# A minibinder along the sheet edge of dynein light chain

A histidine sat near the start of a β-strand in the target, dynein light chain from Ochrophyta. Beside that strand lay a helix with both hydrophobic and charged side chains, and a loop bearing phenylalanines. A 93-residue minibinder was modelled against this site. All structures and binding changes described here were computational predictions, not experimental observations.

Target sequence: MPSMGDDWRMMWGAKVKLPLDMPDDILKDAIDTSREVLDKCHDFEAEGLASAEKIKRHLDEQWDPHWHVVIGRNFGSFVTHETRMFLYFYIGDKAVMMYKAG

Starting binder: SEALREATIYVNESGAVILVDEDGSEELTFEEIEEFLEFMPGLRGMSRLKVTVVDEDGEEDIFLFIASSPEALARALRRVLRSVLEEARRRRQ

Predicted starting complex, target first:
């Protein structure tokens, strides 16, 4: 059955999809930064791209480029599994997918 | 040569997709979406993309893509759109 990788864990206030192949310090910074930026994003439709860009720039600066960030609202099952340093987590009703490639 | 910054995708129960951007709108099948993305020169230079997906109930899902390469952007976009379209089809059944 295709659901064997659908474990979730609450980490630092985020619902994180397992498995993980990322060190905890990078994971924590990614989650904390995403929360900080998204908490200040009051109009997701108008401000969301700028918010995602802030997160991406932070990760590039702290953990070396190149990070790629996708943020969605209200999407449920999203499965991807083809790049190094992959994260998928929820902060509230927003899903954040990020990975380092390229 | 400027990156496409915003696109709206309307998804119906039969899986047909209408893509709307600054140049107009096109009705596409799932297969045509992948082909469209491959031939879209603006996507190759794009680092920022906002996609609004609207279902038949009028519910909006907003996806914000930030990528450092056109290839990574296209890969991420294809995966999200495929997942959204498949979920919409399954919800009909």
């Amino acid at each position: 059955m295709p659901s064997m990788g659908d474990d979730w864990r609450m980490m630092w206030g985020a619902k994180v999809k397992l498995p993980l192949d990322m060190p905890d310090d990078i994971l924590k910074d990614a989650i904390d930064t995403s929360r900080e930026v998204l908490d200040k994003c009051h109009d997701f439709e108008a401000e969301g791209l700028a918010s995602a860009e802030k997160i991406k720039r932070h990760l590039d600066e702290q953990w070396d480029p190149h990070w790629h960030v996708v943020i969605g609202r209200n999407f449920g099952s999203f499965v991807t599994h083809e790049t190094r340093m992959f994260l998928y987590f929820y902060i509230g009703d927003k899903a954040v997918m990020m990975y380092k490639a390229g | 040569s400027e990156a496409l910054r915003e696109a709206t995708i309307y998804v119906n129960e039969s899986g047909a997709v209408i893509l709307v951007d600054e140049d107009g709108s096109e009705e596409l099948t799932f297969e045509e979406i992948e082909e469209f993305l491959e031939f879209m020169p603006g996507l190759r230079g794009m680092s920022r993309l906002k996609v609004t997906v609207v279902d038949e109930d009028g519910e909006e899902d907003i996806f914000l893509f930030i990528a450092s390469s056109p290839e990574a952007l296209a890969r991420a976009l294809r995966r999200v759109l495929r997942s959204v379209l498949e979920e919409a089809r399954r919800r009909r059944q």

In the starting model, binder strand 5 paired with the target's strand through backbone hydrogen bonds, while binder helix 2 lay alongside. Each round made swaps in the template, the best binder up to that point.

## The paired strand and its flanks

Round 1 put leucine in place of Ser68 and methionine in place of Val80, and the variant was predicted to bind worse. Ser68, in the binder loop after strand 5, had hydrogen-bonded to target Lys56 and His68, while Val80 in helix 2 had only grazed target Val70. The variant could not be placed reliably. Losing the serine hydroxyl may have mattered, but the swaps were not separated.

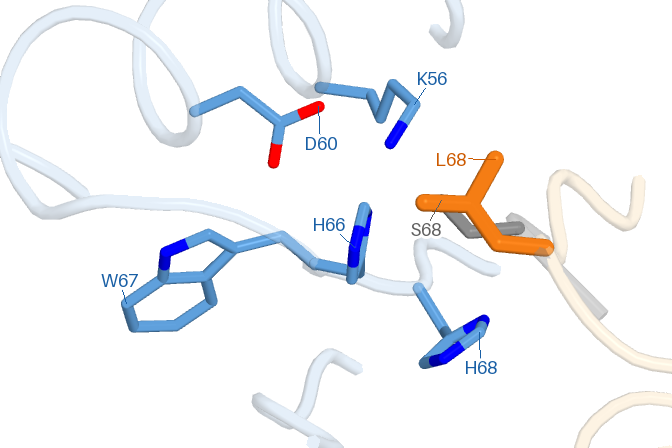
Leucine in place of Ser68 near target Lys56, His66 and His68, with the old side chain gray, the new one orange and target residues blue. Each close-up shows one of several predicted models, with close polar atoms joined by dashes; the text goes by what most predictions agree on, which may be fewer bonds.

Aspartate in place of Lys50, in round 2, was expected to reduce affinity. This strand 4 lysine had hydrogen-bonded to the backbone of target Glu45 and rested against target Leu49. No dependable complex emerged, though a short, negative side chain would plausibly be ill suited beside a glutamate.

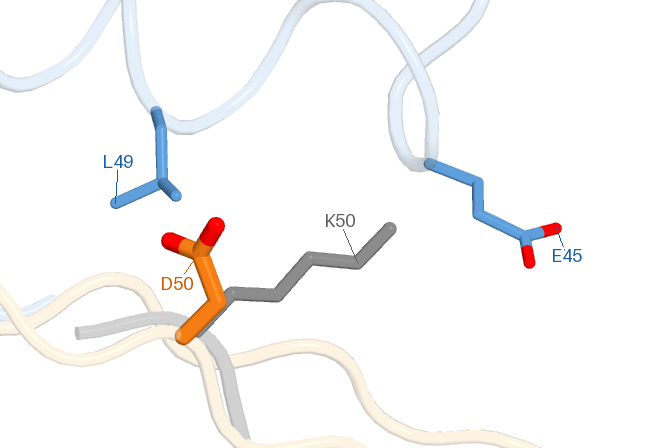
Aspartate in place of Lys50, overlaid on the earlier design's pose beside target Glu45 and Leu49.

Round 3 combined phenylalanine in place of Leu64 with arginine in place of Ala67, leaving predicted binding about the same. On strand 5, the ring kept leucine's contacts with target Phe44, Gly48 and Leu49 and added Glu45. The loop arginine met target His68 more fully than alanine had, but binder Lys50 lost its hydrogen bond and binder Ile62 left target Phe44.

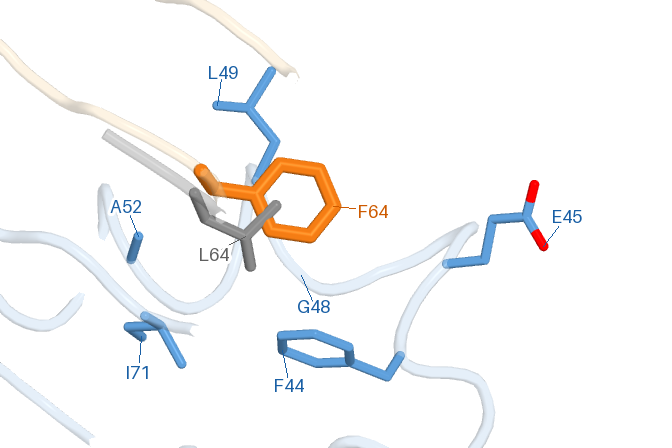
Phenylalanine in place of Leu64, among target Phe44, Glu45, Gly48 and Leu49.

With valine in place of Phe65, round 4 gave a comparable predicted binder. Either side chain reached from strand 5 to target Val70, suggesting that this contact did not require a ring. The template kept phenylalanine.

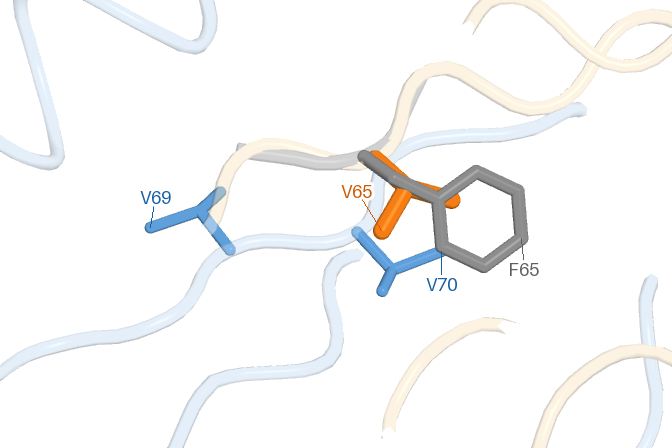
Valine in place of Phe65, beside target Val69 and Val70.

Leucine in place of Ala72 made a poorer predicted binder in round 5. The helix 2 alanine had nestled against target His68, its backbone hydrogen-bonded to target Tyr99. Leucine may have been too bulky for so close an approach, although the variant's position was too uncertain to confirm this.

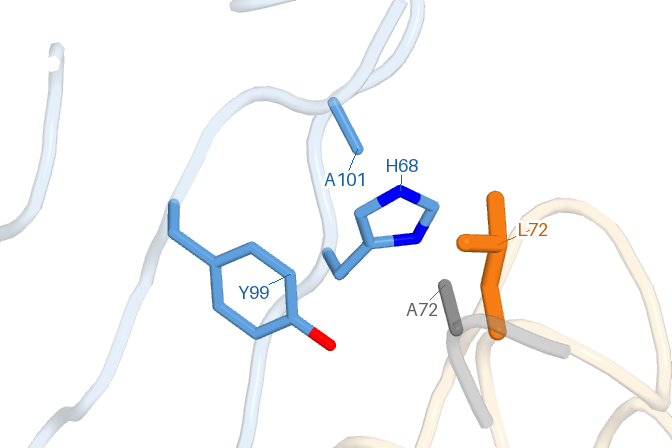
Leucine in place of Ala72, near target His68 and Tyr99.

Round 6 tried phenylalanine in place of Leu64 alone, and it was predicted to bind far better. The ring again added target Glu45 to leucine's contacts, and the backbone bond to target Ile71 held. Binder Leu4, Arg48 and Ile66 closed around target Leu49, although binder Lys50 lost its hydrogen bond. This became the template. By comparison, Arg67 had apparently cancelled the benefit in round 3.

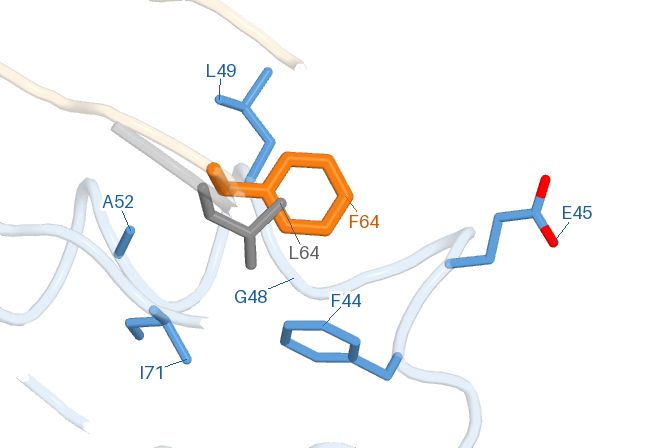
Phenylalanine in place of Leu64, with target Phe44, Glu45, Leu49 and Ile71.

## The target's aromatic loop and helix face

In round 7, tyrosine in place of Glu86 was expected to leave affinity much as it was. Both residues leaned from helix 2 onto target Phe78, and the ring brought no new partner. It was not kept.

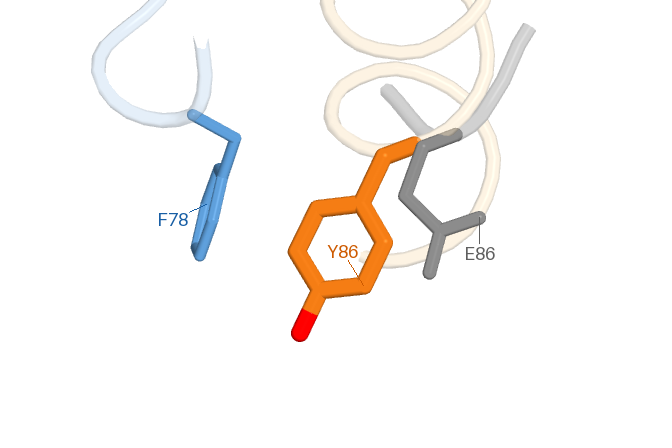
Tyrosine in place of Glu86, next to target Phe78.

Serine in place of Arg48 and alanine in place of Ile66 were together expected to enhance affinity in round 8. On strand 4, serine replaced a salt bridge to target Glu53 with a hydrogen bond. On strand 5, alanine gave up target Leu49 but kept Ala52, Glu53, Lys56 and the backbone bond to Val69. Binder Glu87 also reached target Gly76 and Ser77. Smaller side chains may have let the binder settle more snugly, though neither swap could be credited alone. Both entered the template.

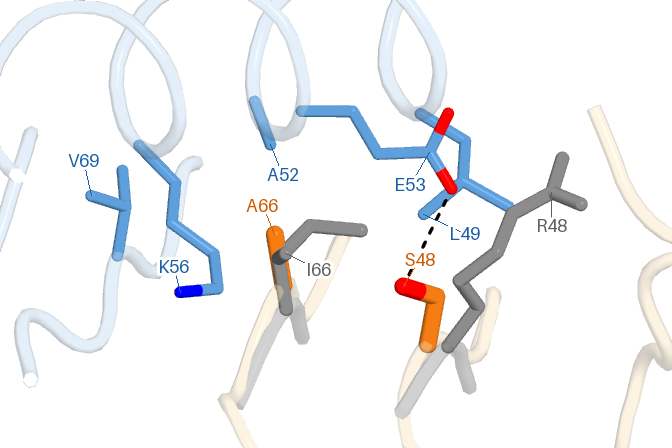
Alanine in place of Ile66 and serine in place of Arg48, facing target Ala52, Glu53 and Lys56.

Round 9, with tyrosine in place of Ser68 and methionine in place of Ala76, produced a poorer predicted binder. Tyrosine still touched target His66 but lacked serine's hydrogen bonds to Lys56 and His68. Methionine extended from helix 2 to target His68, Val70 and Tyr99, while binder Ala67 and Ala72 lost touch with that histidine. The added bulk seemingly did not repay the disturbance around the loop.

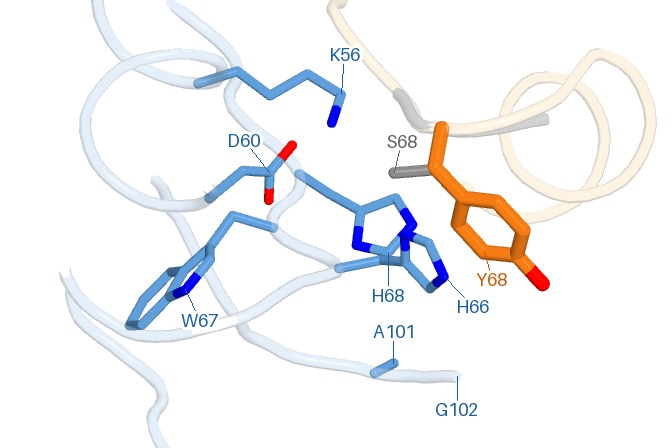
Tyrosine in place of Ser68, near target Lys56, His66 and His68.

Round 10 paired leucine in place of Phe64 with tryptophan in place of Ala66, and the result was predicted to bind far worse. Leucine relinquished target Glu45, tryptophan reached target Leu49, and binder Ser48 lost its hydrogen bond to target Glu53. The strands stayed paired. Undoing round 6 and crowding the target helix could both have contributed.

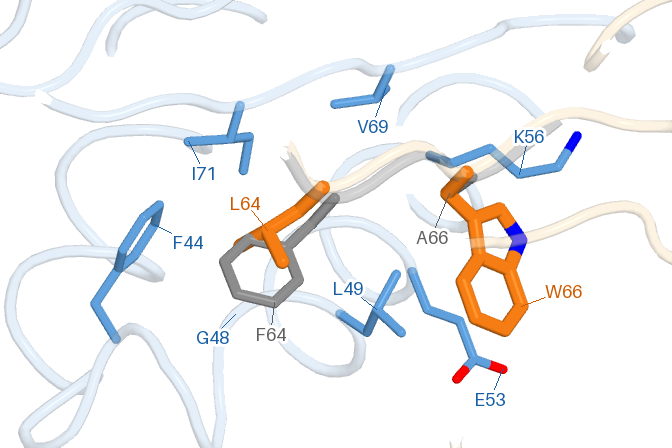
Leucine in place of Phe64 and tryptophan in place of Ala66, along target Phe44, Leu49, Glu53 and Lys56.

Valine in place of Ile62 made little difference to predicted affinity in round 11. This strand 5 position traded contact with target Glu45 for Phe44, and binder Lys50 formed a salt bridge to that glutamate. The template was unchanged.

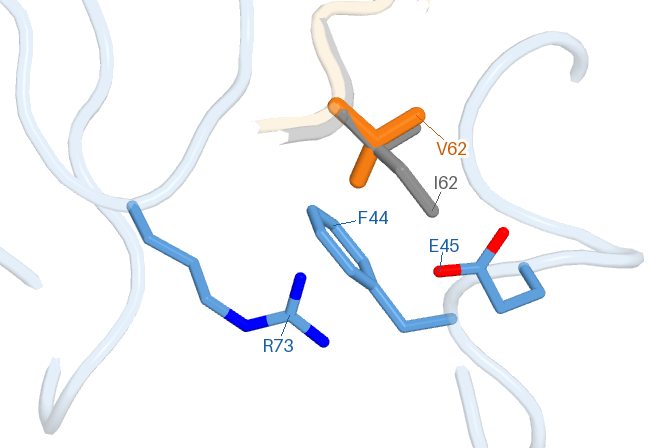
Valine in place of Ile62, near target Phe44, Glu45 and Arg73.

In round 12, the variant with valine in place of Phe64 was predicted to bind about as well as the template. Valine lost target Glu45 but picked up side-by-side contact with target Ala52 and Ile71. An aromatic ring therefore seemed dispensable, and size alone could not explain round 6. Valine's preference for β-strands may have helped. Phenylalanine stayed.

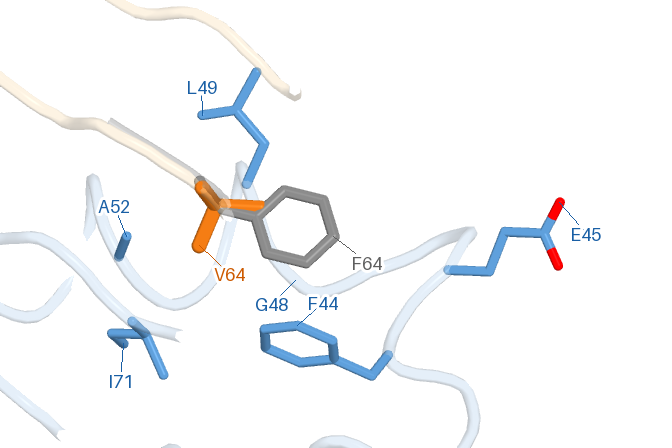
Valine in place of Phe64, among target Phe44, Leu49, Ala52 and Ile71.

## The binder's helices and the middle of strand 5

Alanine in place of Pro41 gave a better predicted binder in round 13 and joined the template. Neither residue, in helix 1, made lasting contact with the target, so the contacts did not explain the gain. Alanine generally suits helices better than proline does, making an effect on the binder's own fold possible.

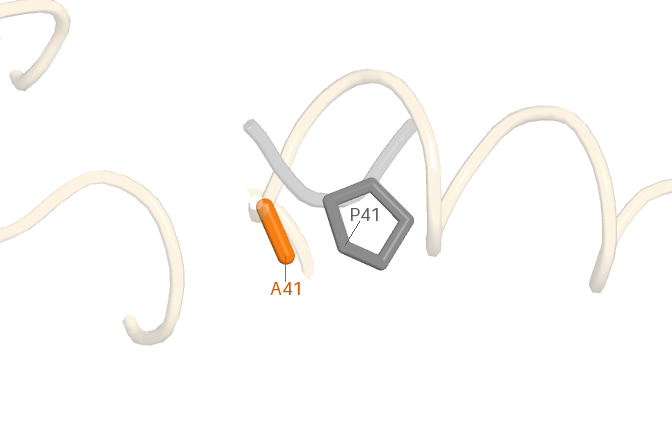
Alanine in place of Pro41, with no target residue close enough to show.

Round 14 brought alanine in place of Val80 and aspartate in place of Glu86, a pairing expected to reduce affinity. Alanine lost valine's contact with target Phe75, while aspartate stayed against target Phe78. Binder Glu87 parted from that ring and from the backbone of target Ser77. Shortening both side chains probably loosened helix 2 from the target loop.

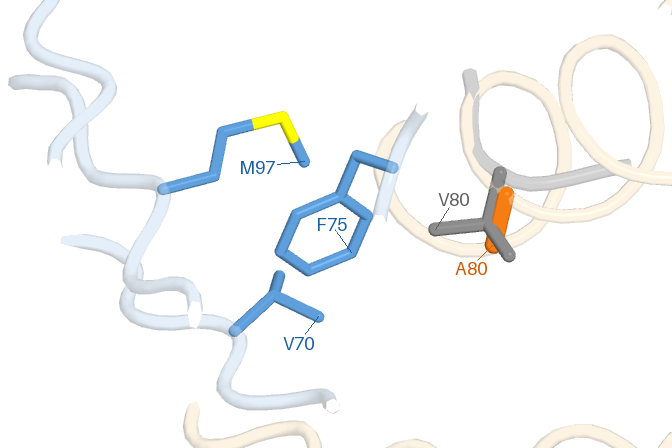
Alanine in place of Val80, near target Val70, Phe75 and Met97.

With leucine in place of Ala66 and valine in place of Glu86, round 15 yielded a far poorer predicted binder. Valine still met target Phe78. Leucine added target Leu49, but hydrogen bonds disappeared between binder Ser48 and target Glu53 and between binder Ser68 and target Lys56. As in round 10, bulk at position 66 may have displaced polar neighbours, though the second swap left the cause open.

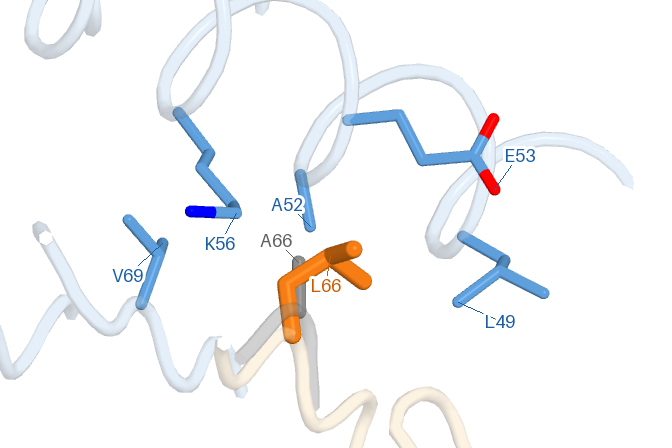
Leucine in place of Ala66, facing target Leu49, Ala52, Glu53 and Lys56.

Leucine in place of Phe65 was expected to reduce affinity in round 16. Contact with target Val70 persisted, but binder Arg79 left target Phe86 and Met97, and binder Ser83 lost its bond to the backbone of target Phe75. Binder Glu6 also approached the like-charged target Glu53. Since valine had been tolerated in an earlier template, leucine's shape seemed a likelier cause than the missing ring.

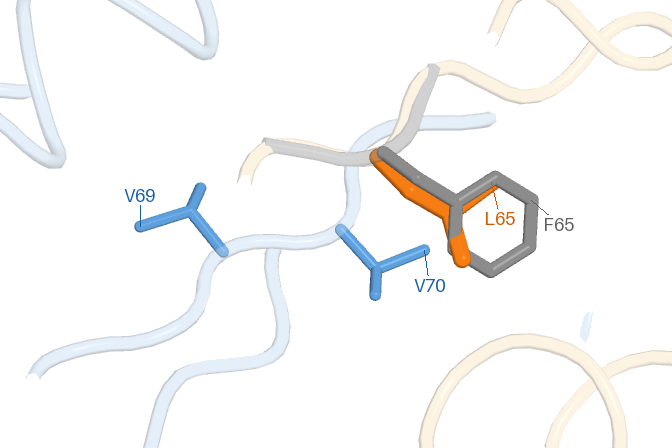
Leucine in place of Phe65, beside target Val69 and Val70.

Round 17 set tyrosine in place of Phe64 and serine in place of Phe65, and the variant was predicted to bind far worse. Tyrosine hydrogen-bonded to the backbones of target Phe44 and Glu45, but serine only brushed target Val70. Binder Ser68 exchanged its bond to target His68 for one to His66, and helix 2 lost contacts with target Phe75 and Phe86. Reduced hydrophobic cover at position 65 was a plausible cause, though tyrosine could not be excluded.

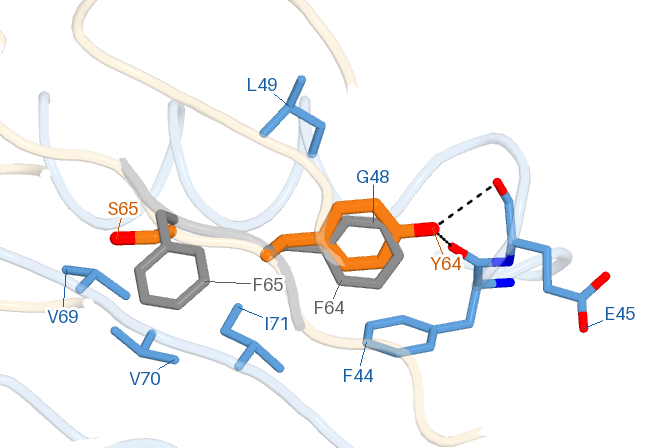
Tyrosine in place of Phe64 and serine in place of Phe65, with target Phe44, Glu45, Leu49 and Val70.

## The whole interface

The best design was the template from round 13, carrying Ala41, Ser48, Phe64 and Ala66. It was predicted to bind far better than the start, and its interface was modelled with confidence.

Final binder: SEALREATIYVNESGAVILVDEDGSEELTFEEIEEFLEFMAGLRGMSSLKVTVVDEDGEEDIFFFAASSPEALARALRRVLRSVLEEARRRRQ

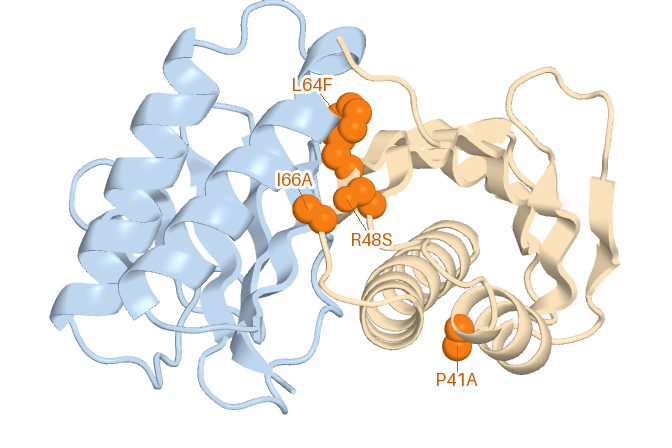
The final complex, with the target pale blue, the binder pale orange and side chains that differ from the start as orange spheres.

The predictions favored a binder strand whose positions 64 and 66 paired with the backbones of target Ile71 and Val69. Phenylalanine or valine served at binder positions 64 and 65, whereas leucine fared worse at each. Facing target Glu53, the preferred combination was small: alanine at 66 with serine at 48. Around target His68, the models favored a hydrogen-bonding serine at binder position 68 and a compact alanine at 72. Binder Val80, Glu86 and Glu87 met the target's aromatic loop, with tyrosine tolerated at 86, and alanine was preferred to proline at 41, away from the interface.

The predictions argued against aspartate at binder position 50, leucine at 72, and arginine at 67 alongside Phe64. On the less direct evidence of paired swaps, they also disfavored bulk at 66 or 68, serine at 65, and shortening 80 and 86 together.